Researcher: What surface does this nanobody cover on its target, a NIPSNAP domain-containing protein from Gammaproteobacteria?

The target sequence is: MKIVELREYRIKPGKTAEWLSWMREELLPYQRSKGMIIIDTYVRQNEDGSDSFIWLREFASESVRQQVYANTYDQWWVTNIRPRVFTLIEEDSISVKLLQPVEL

The starting nanobody is: ELQLVESGGGLVQAGGSLTVSCAASGSGFSKYIVGWSRQAPGKERELVAEIKPNGGTHYADTVKGRFTISRDNAKNTLYLQMNSLKPEDTAMYYCAAKRFENEFTKPKEYWGQGTQVTVSG

Predicted starting complex, target first:
């Protein structure tokens, strides 16, 4: 059964342009090359003036999701990518919800 | 739940070849990054090679060109072909499997007990 991840991150003050540029130029191309399907990306301006990054990722099944994760995230990611993510994103703000698509 | 058991270690002369194997039992072998690490006496454990579910590989610089990692998901088995062996390759070789649940959390890791490779010469 197809799965959609709804993901939301609060972006640190003043970091929105840097986060979006890095996502566009490096992170999304990398994730797509490993089989990740990105449906849409959004920015929401919060009432306190901060921005949140919201995006949807799709997988054909939970088994496919686990395989894509194992192909995408490894020691290289942990060493070279994750630390920079946390200079731009508030770690304690990360929200991930799994959705089941419905036809209406 | 993966359990990992290494085999195929032994004594080999410098310049020789050896294959070590790792048999996995439990569920989901095909979903793990699997690999080999080694530890020589008095040294820290070091990554030797890893292979992803899609076949993508990574090798330590010290073994690149000499060692080949492969996996057979139908048999739940991981292999390391070691060619042109040197005395400095002498170590306990450990099989490991790991899976990242997402890009932000510590991976789940499972380790075997190791198989000894000794290169004389």
């Amino acid at each position: 059964m197809k799965i959609v991840e709804l993901r939301e991150y609060r972006i640190k003050p003043g970091k929105t342009a840097e986060w979006l540029s890095w996502m566009r130029e490096e992170l999304l191309p990398y994730q797509r090359s490993k089989g990740m399907i990105i449906i849409d990306t959004y920015v929401r301006q919060n009432e306190d003036g901060s921005d949140s990054f919201i995006w949807l990722r799709e997988f054909a099944s939970e088994s496919v999701r686990q395989q894509v994760y194992a192909n995408t995230y490894d020691q290289w990611w942990v060493t070279n990518i994750r630390p920079r993510v946390f200079t731009l994103i508030e770690e304690d703000s990360i929200s991930v919800k799994l959705l089941q698509p419905v036809e209406l | 739940e993966l359990q990992l058991v290494e085999s195929g270690g032994g004594l080999v002369q410098a310049g020789g070849s050896l294959t070590v194997s790792c048999a996995a039992s439990g569920s989901g072998f095909s979903k793990y990054i699997v690999g080999w690490s080694r530890q020589a006496p008095g040294k820290e454990r070091e990554l030797v090679a890893e292979i992803k579910p899609n076949g993508g590989t990574h090798y330590a610089d010290t073994v690149k060109g000499r060692f080949t990692i492969s996996r057979d998901n139908a048999k739940n088995t991981l292999y390391l072909q070691m060619n042109s062996l040197k005395p400095e390759d002498t170590a306990m070789y450990y099989c490991a499997a790991k899976r990242f649940e997402n890009e932000f959390t510590k991976p789940k890791e499972y380790w075997g007990q190791g198989t000894q490779v000794t290169v004389s010469g």

Modeller: The site is mostly helical, with neighbouring strand and loop residues, and it mixes charged, polar and aromatic side chains. Every structure and every effect on binding here comes from a model's predictions, and none is measured. Residues are numbered sequentially along each chain, without an antibody numbering scheme.

Researcher: Does Phe100Arg, in the binder's CDR3, improve binding to the target?

Modeller: No, it is predicted to make binding worse. It replaces an aromatic ring with a flexible, positive side chain. Neither the start nor this variant can be placed reliably on the target, so contacts cannot explain the difference. The start remains the current lead.

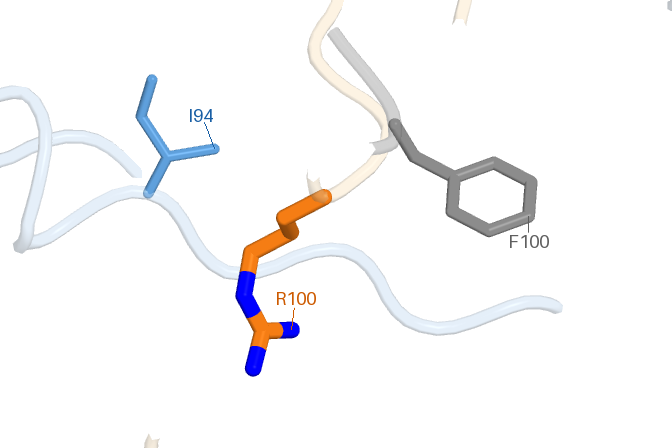
Phe100Arg near target Ile94, with the old binder laid onto the new pose, the old side chain in gray, the new one in orange and the target in blue. Throughout, dashed lines are the polar contacts of just the one model drawn; the description keeps to bonds found in a majority of the models.

Researcher: Will the target be bound less tightly after Lys52Gln, in CDR2?

Modeller: No, more tightly, the model predicts. The binder now settles into a defined position, with its Gln52 hydrogen bonding to target Asn71. A neutral amide can both donate and accept hydrogen bonds, and may suit this polar patch better than lysine's long, charged side chain. This variant becomes the current lead.

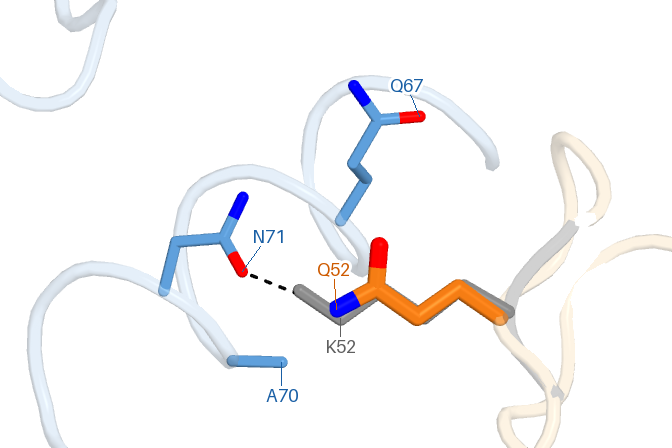
Lys52Gln beside target Gln67, Ala70 and Asn71, with the old binder laid onto the new pose.

Researcher: Does the Pro53Leu variant, one position along, bind more tightly than the current lead?

Modeller: No, predicted binding is far weaker. Binder Pro53 rests against target Ser63, and with leucine no dependable complex emerges. Proline restricts the backbone, so it may hold CDR2 in a shape that the larger, more flexible leucine cannot maintain.

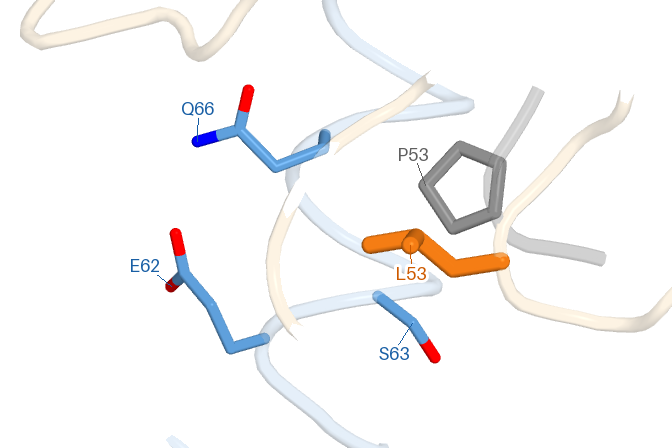
Pro53Leu with target Glu62, Ser63 and Gln66.

Researcher: Do Asn54Thr in CDR2, plus Lys98Ser and Phe104Met in CDR3, give better affinity than the current lead has?

Modeller: No, much poorer predicted affinity. In the current lead, binder Asn54 hydrogen bonds to target Gln67, Lys98 grazes target Gln66, and Phe104 nestles among target Tyr9, Arg82, Val85, Phe86 and Ile94. The variant has no clear placement. Methionine may fill that largely hydrophobic pocket less well than a ring, but the blame cannot be assigned to any one change.

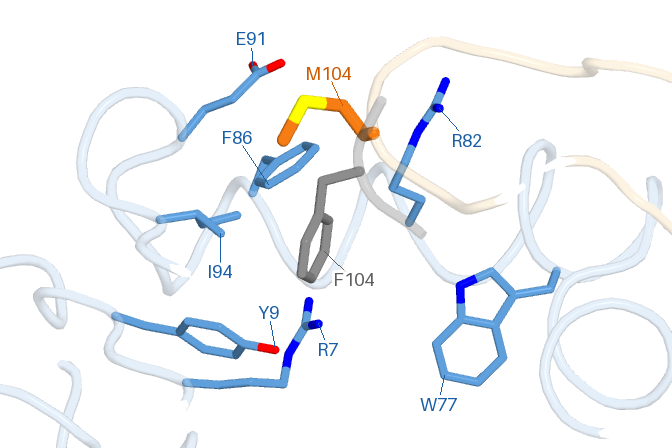
Phe104Met among target residues including Tyr9, Arg82, Phe86 and Ile94.

Researcher: Would Glu101Leu and Glu103Leu, both in CDR3, tighten or loosen the grip on the target?

Modeller: Loosen it greatly, in the prediction, leaving the binding mode uncertain. Binder Glu101 makes a backbone hydrogen bond to target Arg65. Binder Glu103 does much more: it forms salt bridges with target Arg7 and Arg57, hydrogen bonds to Tyr69 and Tyr73, lies against Tyr73 and Trp77, and makes a backbone hydrogen bond to Arg82. Leucine's side chain offers neither charge nor hydrogen bonds, so position 103 is the likelier cause, though it is not isolated here.

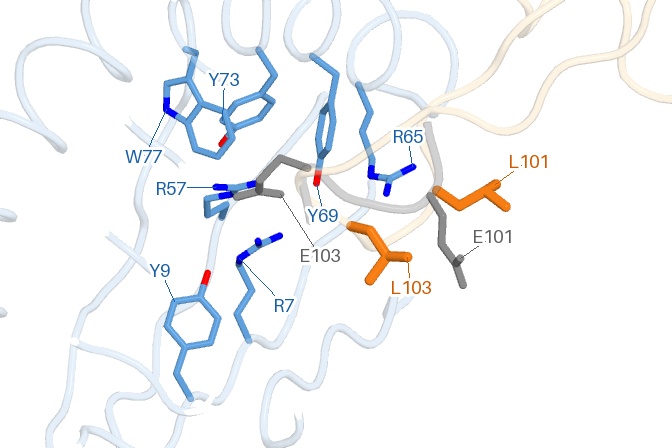
Glu103Leu and Glu101Leu, laid onto the earlier pose, near target Arg7, Arg57, Arg65 and Tyr73.

Researcher: Is the combination of Asn54Ala, Glu101Gln and Glu103Asp an upgrade?

Modeller: No, a large predicted downgrade, with no trustworthy placement. Alanine removes the amide that bonds to target Gln67, and glutamine neutralises binder position 101. Aspartate keeps the charge at 103 but is a carbon shorter, so it may fall short of the target's arginines and tyrosines. Any of these could contribute.

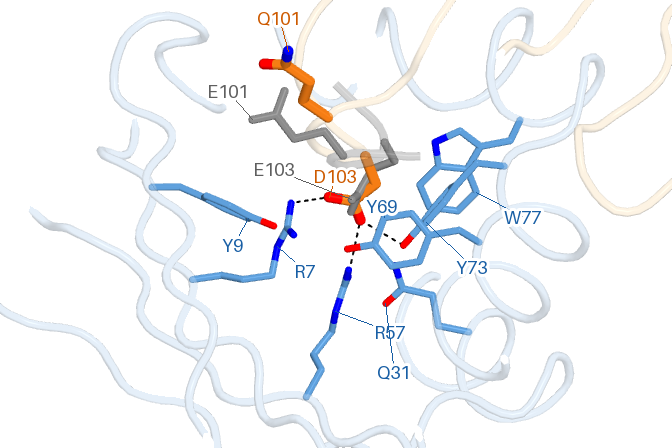
Glu103Asp and Glu101Gln with target Arg7, Arg57, Tyr69 and Tyr73.

Researcher: Do Lys98Phe and Asn102Ser, in CDR3, improve binding?

Modeller: No, they are computed to be roughly neutral, although the binder shifts. Its position 98 trades a light touch on target Gln66 for packing against Gln75, while position 102 leaves target Val96 and only brushes Tyr69 and Tyr73. Binder Ile33 and Leu47 gain contact with target Asp74 and Gln75 respectively, but binder Glu50 comes near the like charge of Asp74. The hydrogen bonds from CDR2 to target Asn71 and Gln67 disappear, as does binder Lys31's contact with target Glu62. Gains and losses seem to cancel, and the current lead stays.

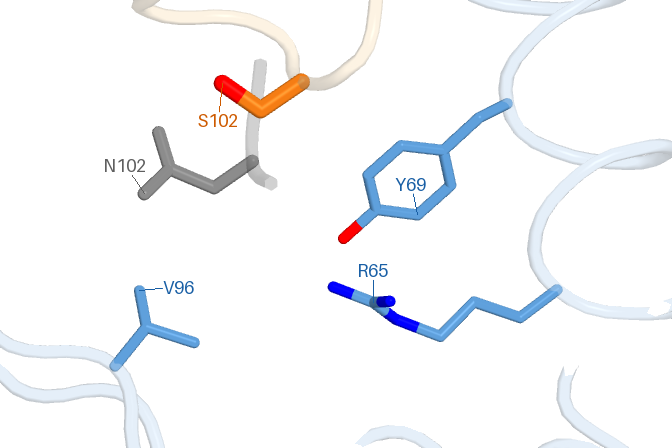
Asn102Ser with target Arg65, Tyr69 and Val96.

Researcher: Will the target be bound less tightly after Arg99Glu, in CDR3?

Modeller: Yes, far less tightly, by prediction. Binder Arg99 lies against target Glu62 and Gln66 and forms a salt bridge with Glu62. Reversing the charge would put two carboxylates together, and their repulsion may be why the variant finds no settled position.

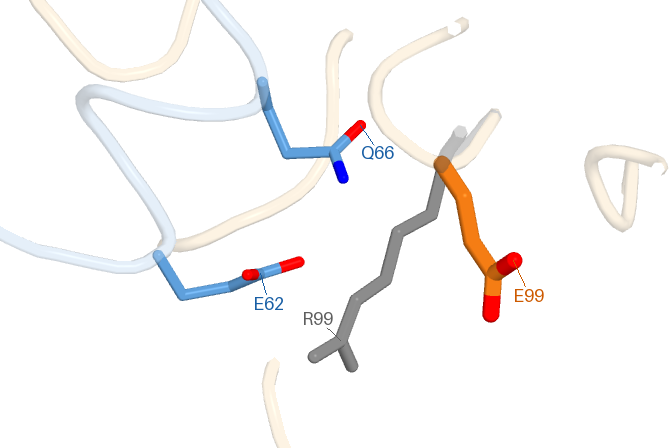
Arg99Glu, laid onto the earlier pose, beside target Glu62 and Gln66.

Researcher: Does the Glu103Pro variant bind more tightly than the current lead?

Modeller: No, modelled binding is far weaker, and the complex is poorly defined. Proline has no carboxylate for target Arg7 and Arg57, cannot hydrogen bond to the tyrosines through its side chain, and may also distort the loop. Changing this binder position alone is enough to undo the predicted interface.

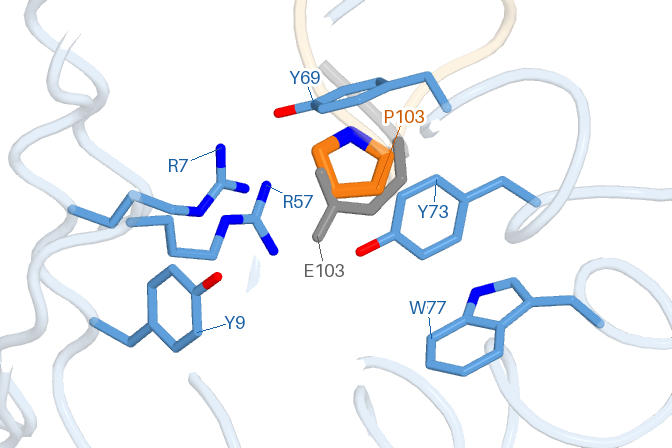
Glu103Pro with target Arg7, Arg57, Tyr69, Tyr73 and Trp77.

Researcher: Does Lys31Thr, in CDR1, give this binder better affinity?

Modeller: Yes, better predicted affinity, and it becomes the current lead. Threonine sits against target Glu62 as lysine does, while binder Arg99 loses its packing and salt bridge with that residue. These contacts do not explain the gain, but they suggest that the salt bridge is dispensable.

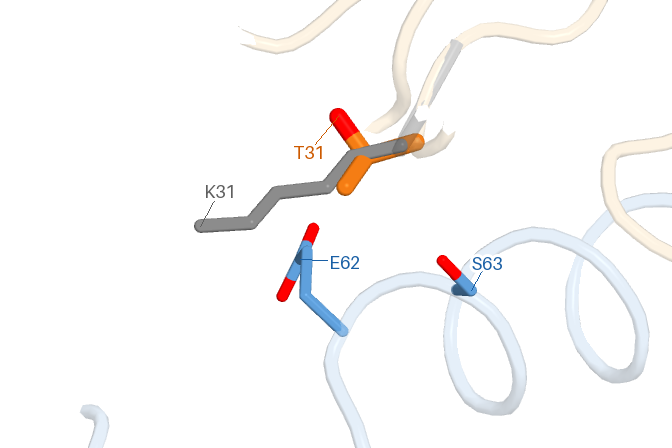
Lys31Thr beside target Glu62 and Ser63.

Researcher: Would Ile33Leu in CDR1, together with Glu103Arg, tighten or loosen the grip?

Modeller: They are expected to loosen it sharply. Binder Ile33 touches target Ala70 in the current lead, and leucine is a modest change of shape. Arginine at 103 would bring a positive charge to target Arg7 and Arg57, where glutamate forms salt bridges. Repulsion is a plausible cause, but the changes come together and the variant cannot be placed reliably.

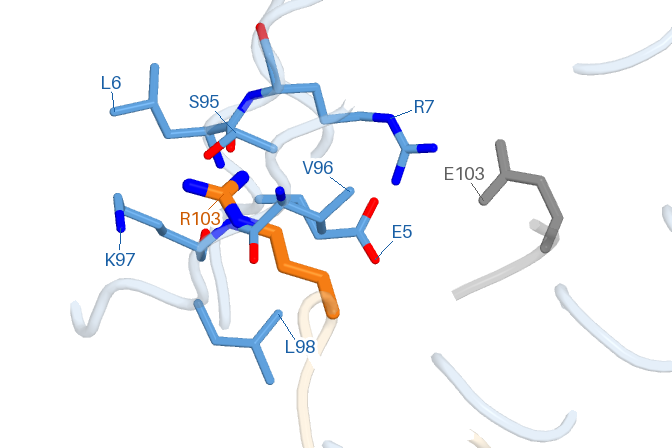
Glu103Arg, laid onto the earlier pose, with target residues including Glu5, Arg7 and Val96.

Researcher: Is Thr31Arg with Asn54Thr an upgrade?

Modeller: No, a predicted downgrade. Binder Arg31 still lies against target Glu62, and Thr54 keeps the hydrogen bond and packing with target Gln67 while adding contact with Ser63. Nothing there accounts for the decline. Arg31 gains no salt bridge, though, so a nearby opposite charge does not guarantee one.

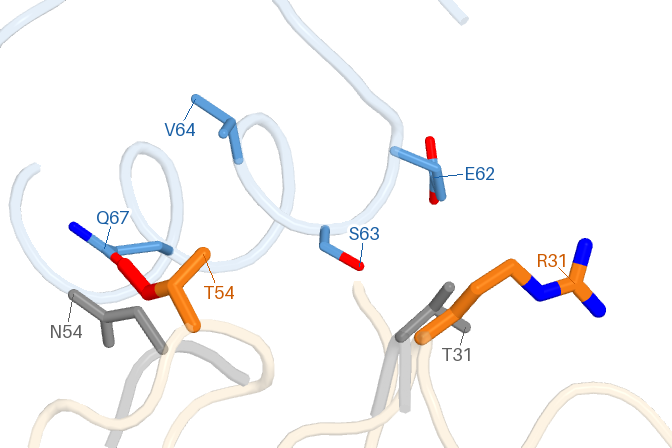
Asn54Thr and Thr31Arg with target Glu62, Ser63, Val64 and Gln67.

Researcher: Does Glu103Asn improve binding to the target?

Modeller: No, it makes predicted binding much worse, with no convincing arrangement of the two proteins. Asparagine can still hydrogen bond, but it is shorter and uncharged, so it cannot replace the salt bridges to target Arg7 and Arg57. Polarity alone appears insufficient here.

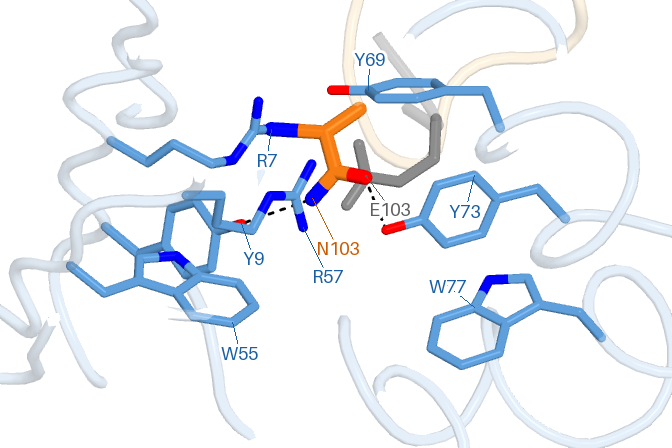
Glu103Asn with target Arg7, Arg57, Tyr73 and Trp77.

Researcher: Will the target be bound less tightly after Arg99Lys?

Modeller: Yes, less tightly in the model. Both side chains are positive and both rest on target Gln66, so the contacts show no clear cause. Arginine's broad, flat end may cover that surface better than lysine's small amine.

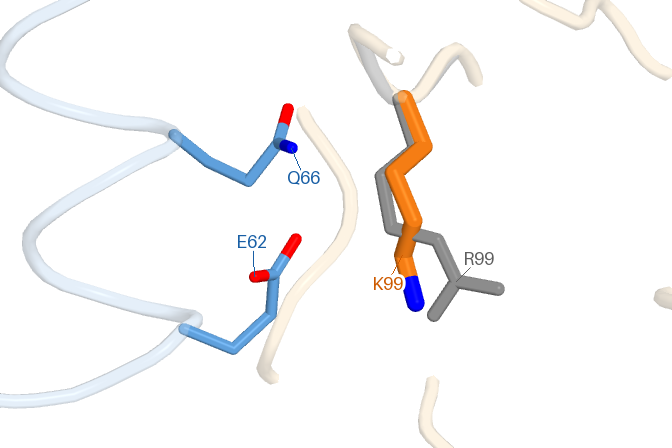
Arg99Lys beside target Glu62 and Gln66.

Researcher: Does the variant with Thr31Asn and Phe100Tyr bind more tightly than the current lead?

Modeller: Yes, it is predicted to bind more tightly, and both changes carry forward. Binder Asn31 stays against target Glu62 and adds a hydrogen bond to the backbone of Ser63. Binder Tyr100 keeps phenylalanine's packing against target Gln66, Tyr69 and Ala70, and its backbone hydrogen bonding now includes Arg65 as well as Gln66. Binder Arg99 also regains its packing and salt bridge with target Glu62. The added polar contacts probably help, but neither change can be credited alone.

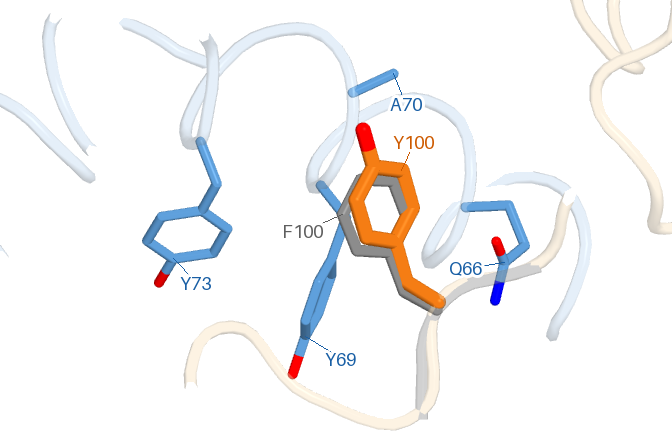
Phe100Tyr with target Gln66, Tyr69, Ala70 and Tyr73.

Researcher: Do Gln52Thr, Asn54Tyr and Tyr100Phe give better affinity than the current lead has?

Modeller: Yes, better computed affinity, making this the current lead. Binder position 52 exchanges its hydrogen bond to target Asn71 for a hydrogen bond and packing with Gln67. Where binder Asn54 meets only target Gln67, Tyr54 spreads across Ser63, Val64 and Gln67, with a hydrogen bond to Ser63 and a backbone one to Gln67. The restored Phe100 keeps its backbone bonds but leaves target Ala70, which binder Ile33 now touches. Broader coverage of the helix by CDR2 may explain the gain, although the three changes are not separated.

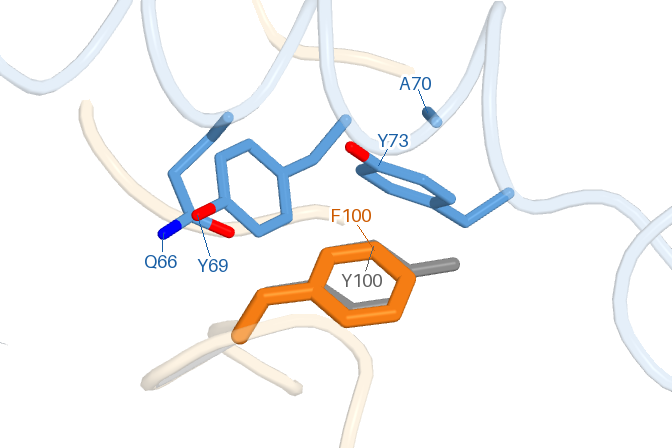
Tyr100Phe with target Gln66, Tyr69, Ala70 and Tyr73.

Researcher: Would Phe100Asp and Glu103Tyr tighten or loosen the grip?

Modeller: Loosen it severely, according to the prediction, and the binder's position becomes unclear. Aspartate removes the ring that lies on target Gln66 and Tyr69, while tyrosine puts a bulky, neutral ring where the target's arginines meet a carboxylate. The loop keeps its net charge, which suggests that where the acid sits is what matters.

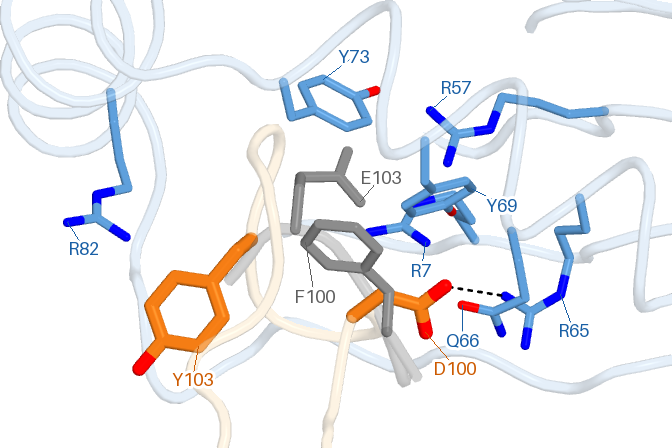
Glu103Tyr and Phe100Asp with target Arg7, Arg57, Gln66 and Tyr69.

Researcher: Is Arg99Lys with Glu103Asp an upgrade?

Modeller: No, a steep predicted downgrade, without a well-defined complex, even though both charges are conserved. Lysine at binder position 99, beside target Gln66, is already unfavourable alone in an earlier lead. The larger drop here suggests that aspartate lacks the reach to engage target Arg7, Arg57, Tyr69 and Tyr73, although no variant tests it alone.

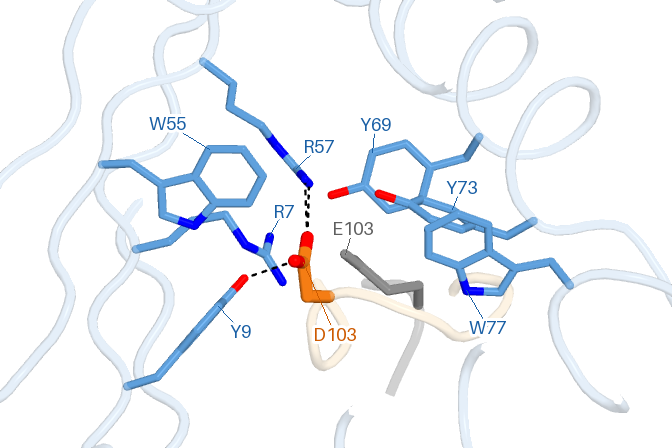
Glu103Asp with target Arg7, Arg57, Tyr69 and Tyr73.

Researcher: Does Phe104Gly improve binding?

Modeller: No, it makes modelled binding far worse, and the binder has no secure placement. Glycine leaves nothing to fill the pocket formed by target Tyr9, Arg82, Val85, Phe86 and Ile94, and it makes the loop more flexible. The ring probably serves as a hydrophobic anchor.

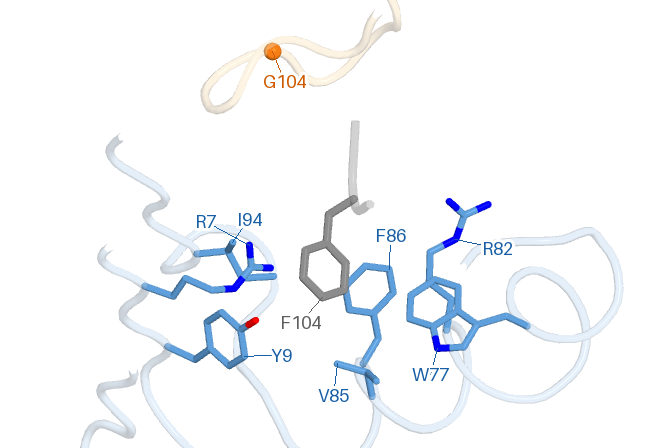
Phe104Gly, laid onto the earlier pose, among target Tyr9, Arg82, Val85, Phe86 and Ile94.

Researcher: Which design comes out best overall?

Modeller: The current lead, which differs from the start by Lys31Asn, Lys52Thr and Asn54Tyr. It is predicted to bind far better than the start, and its interface is modelled with confidence.

Its sequence is: ELQLVESGGGLVQAGGSLTVSCAASGSGFSNYIVGWSRQAPGKERELVAEITPYGGTHYADTVKGRFTISRDNAKNTLYLQMNSLKPEDTAMYYCAAKRFENEFTKPKEYWGQGTQVTVSG

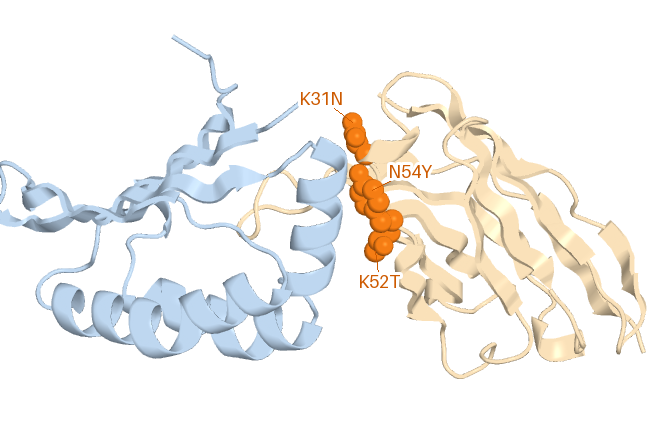
The whole final complex, with the target in pale blue, the binder in pale orange and the side chains that differ from the start as orange spheres.

Researcher: So what does this target want from a binder?

Modeller: The predictions favor two anchors in CDR3: glutamate at 103, with the charge and apparently the length to meet target Arg7 and Arg57, and phenylalanine at 104 for the pocket around target Phe86. Beside them, they favor arginine at 99 against target Gln66, and an aromatic ring at 100 over Gln66 and Tyr69.

Along the target helix from Glu62 to Gln67, the preferred binder combines neutral hydrogen-bonding side chains, Asn31, Thr52 and Tyr54, with Pro53 retained. The predictions argue against lysine at 31 or 52, leucine at 53, glutamate or lysine at 99, losing the ring at 104, and replacing Glu103, since every variant that does so fares far worse.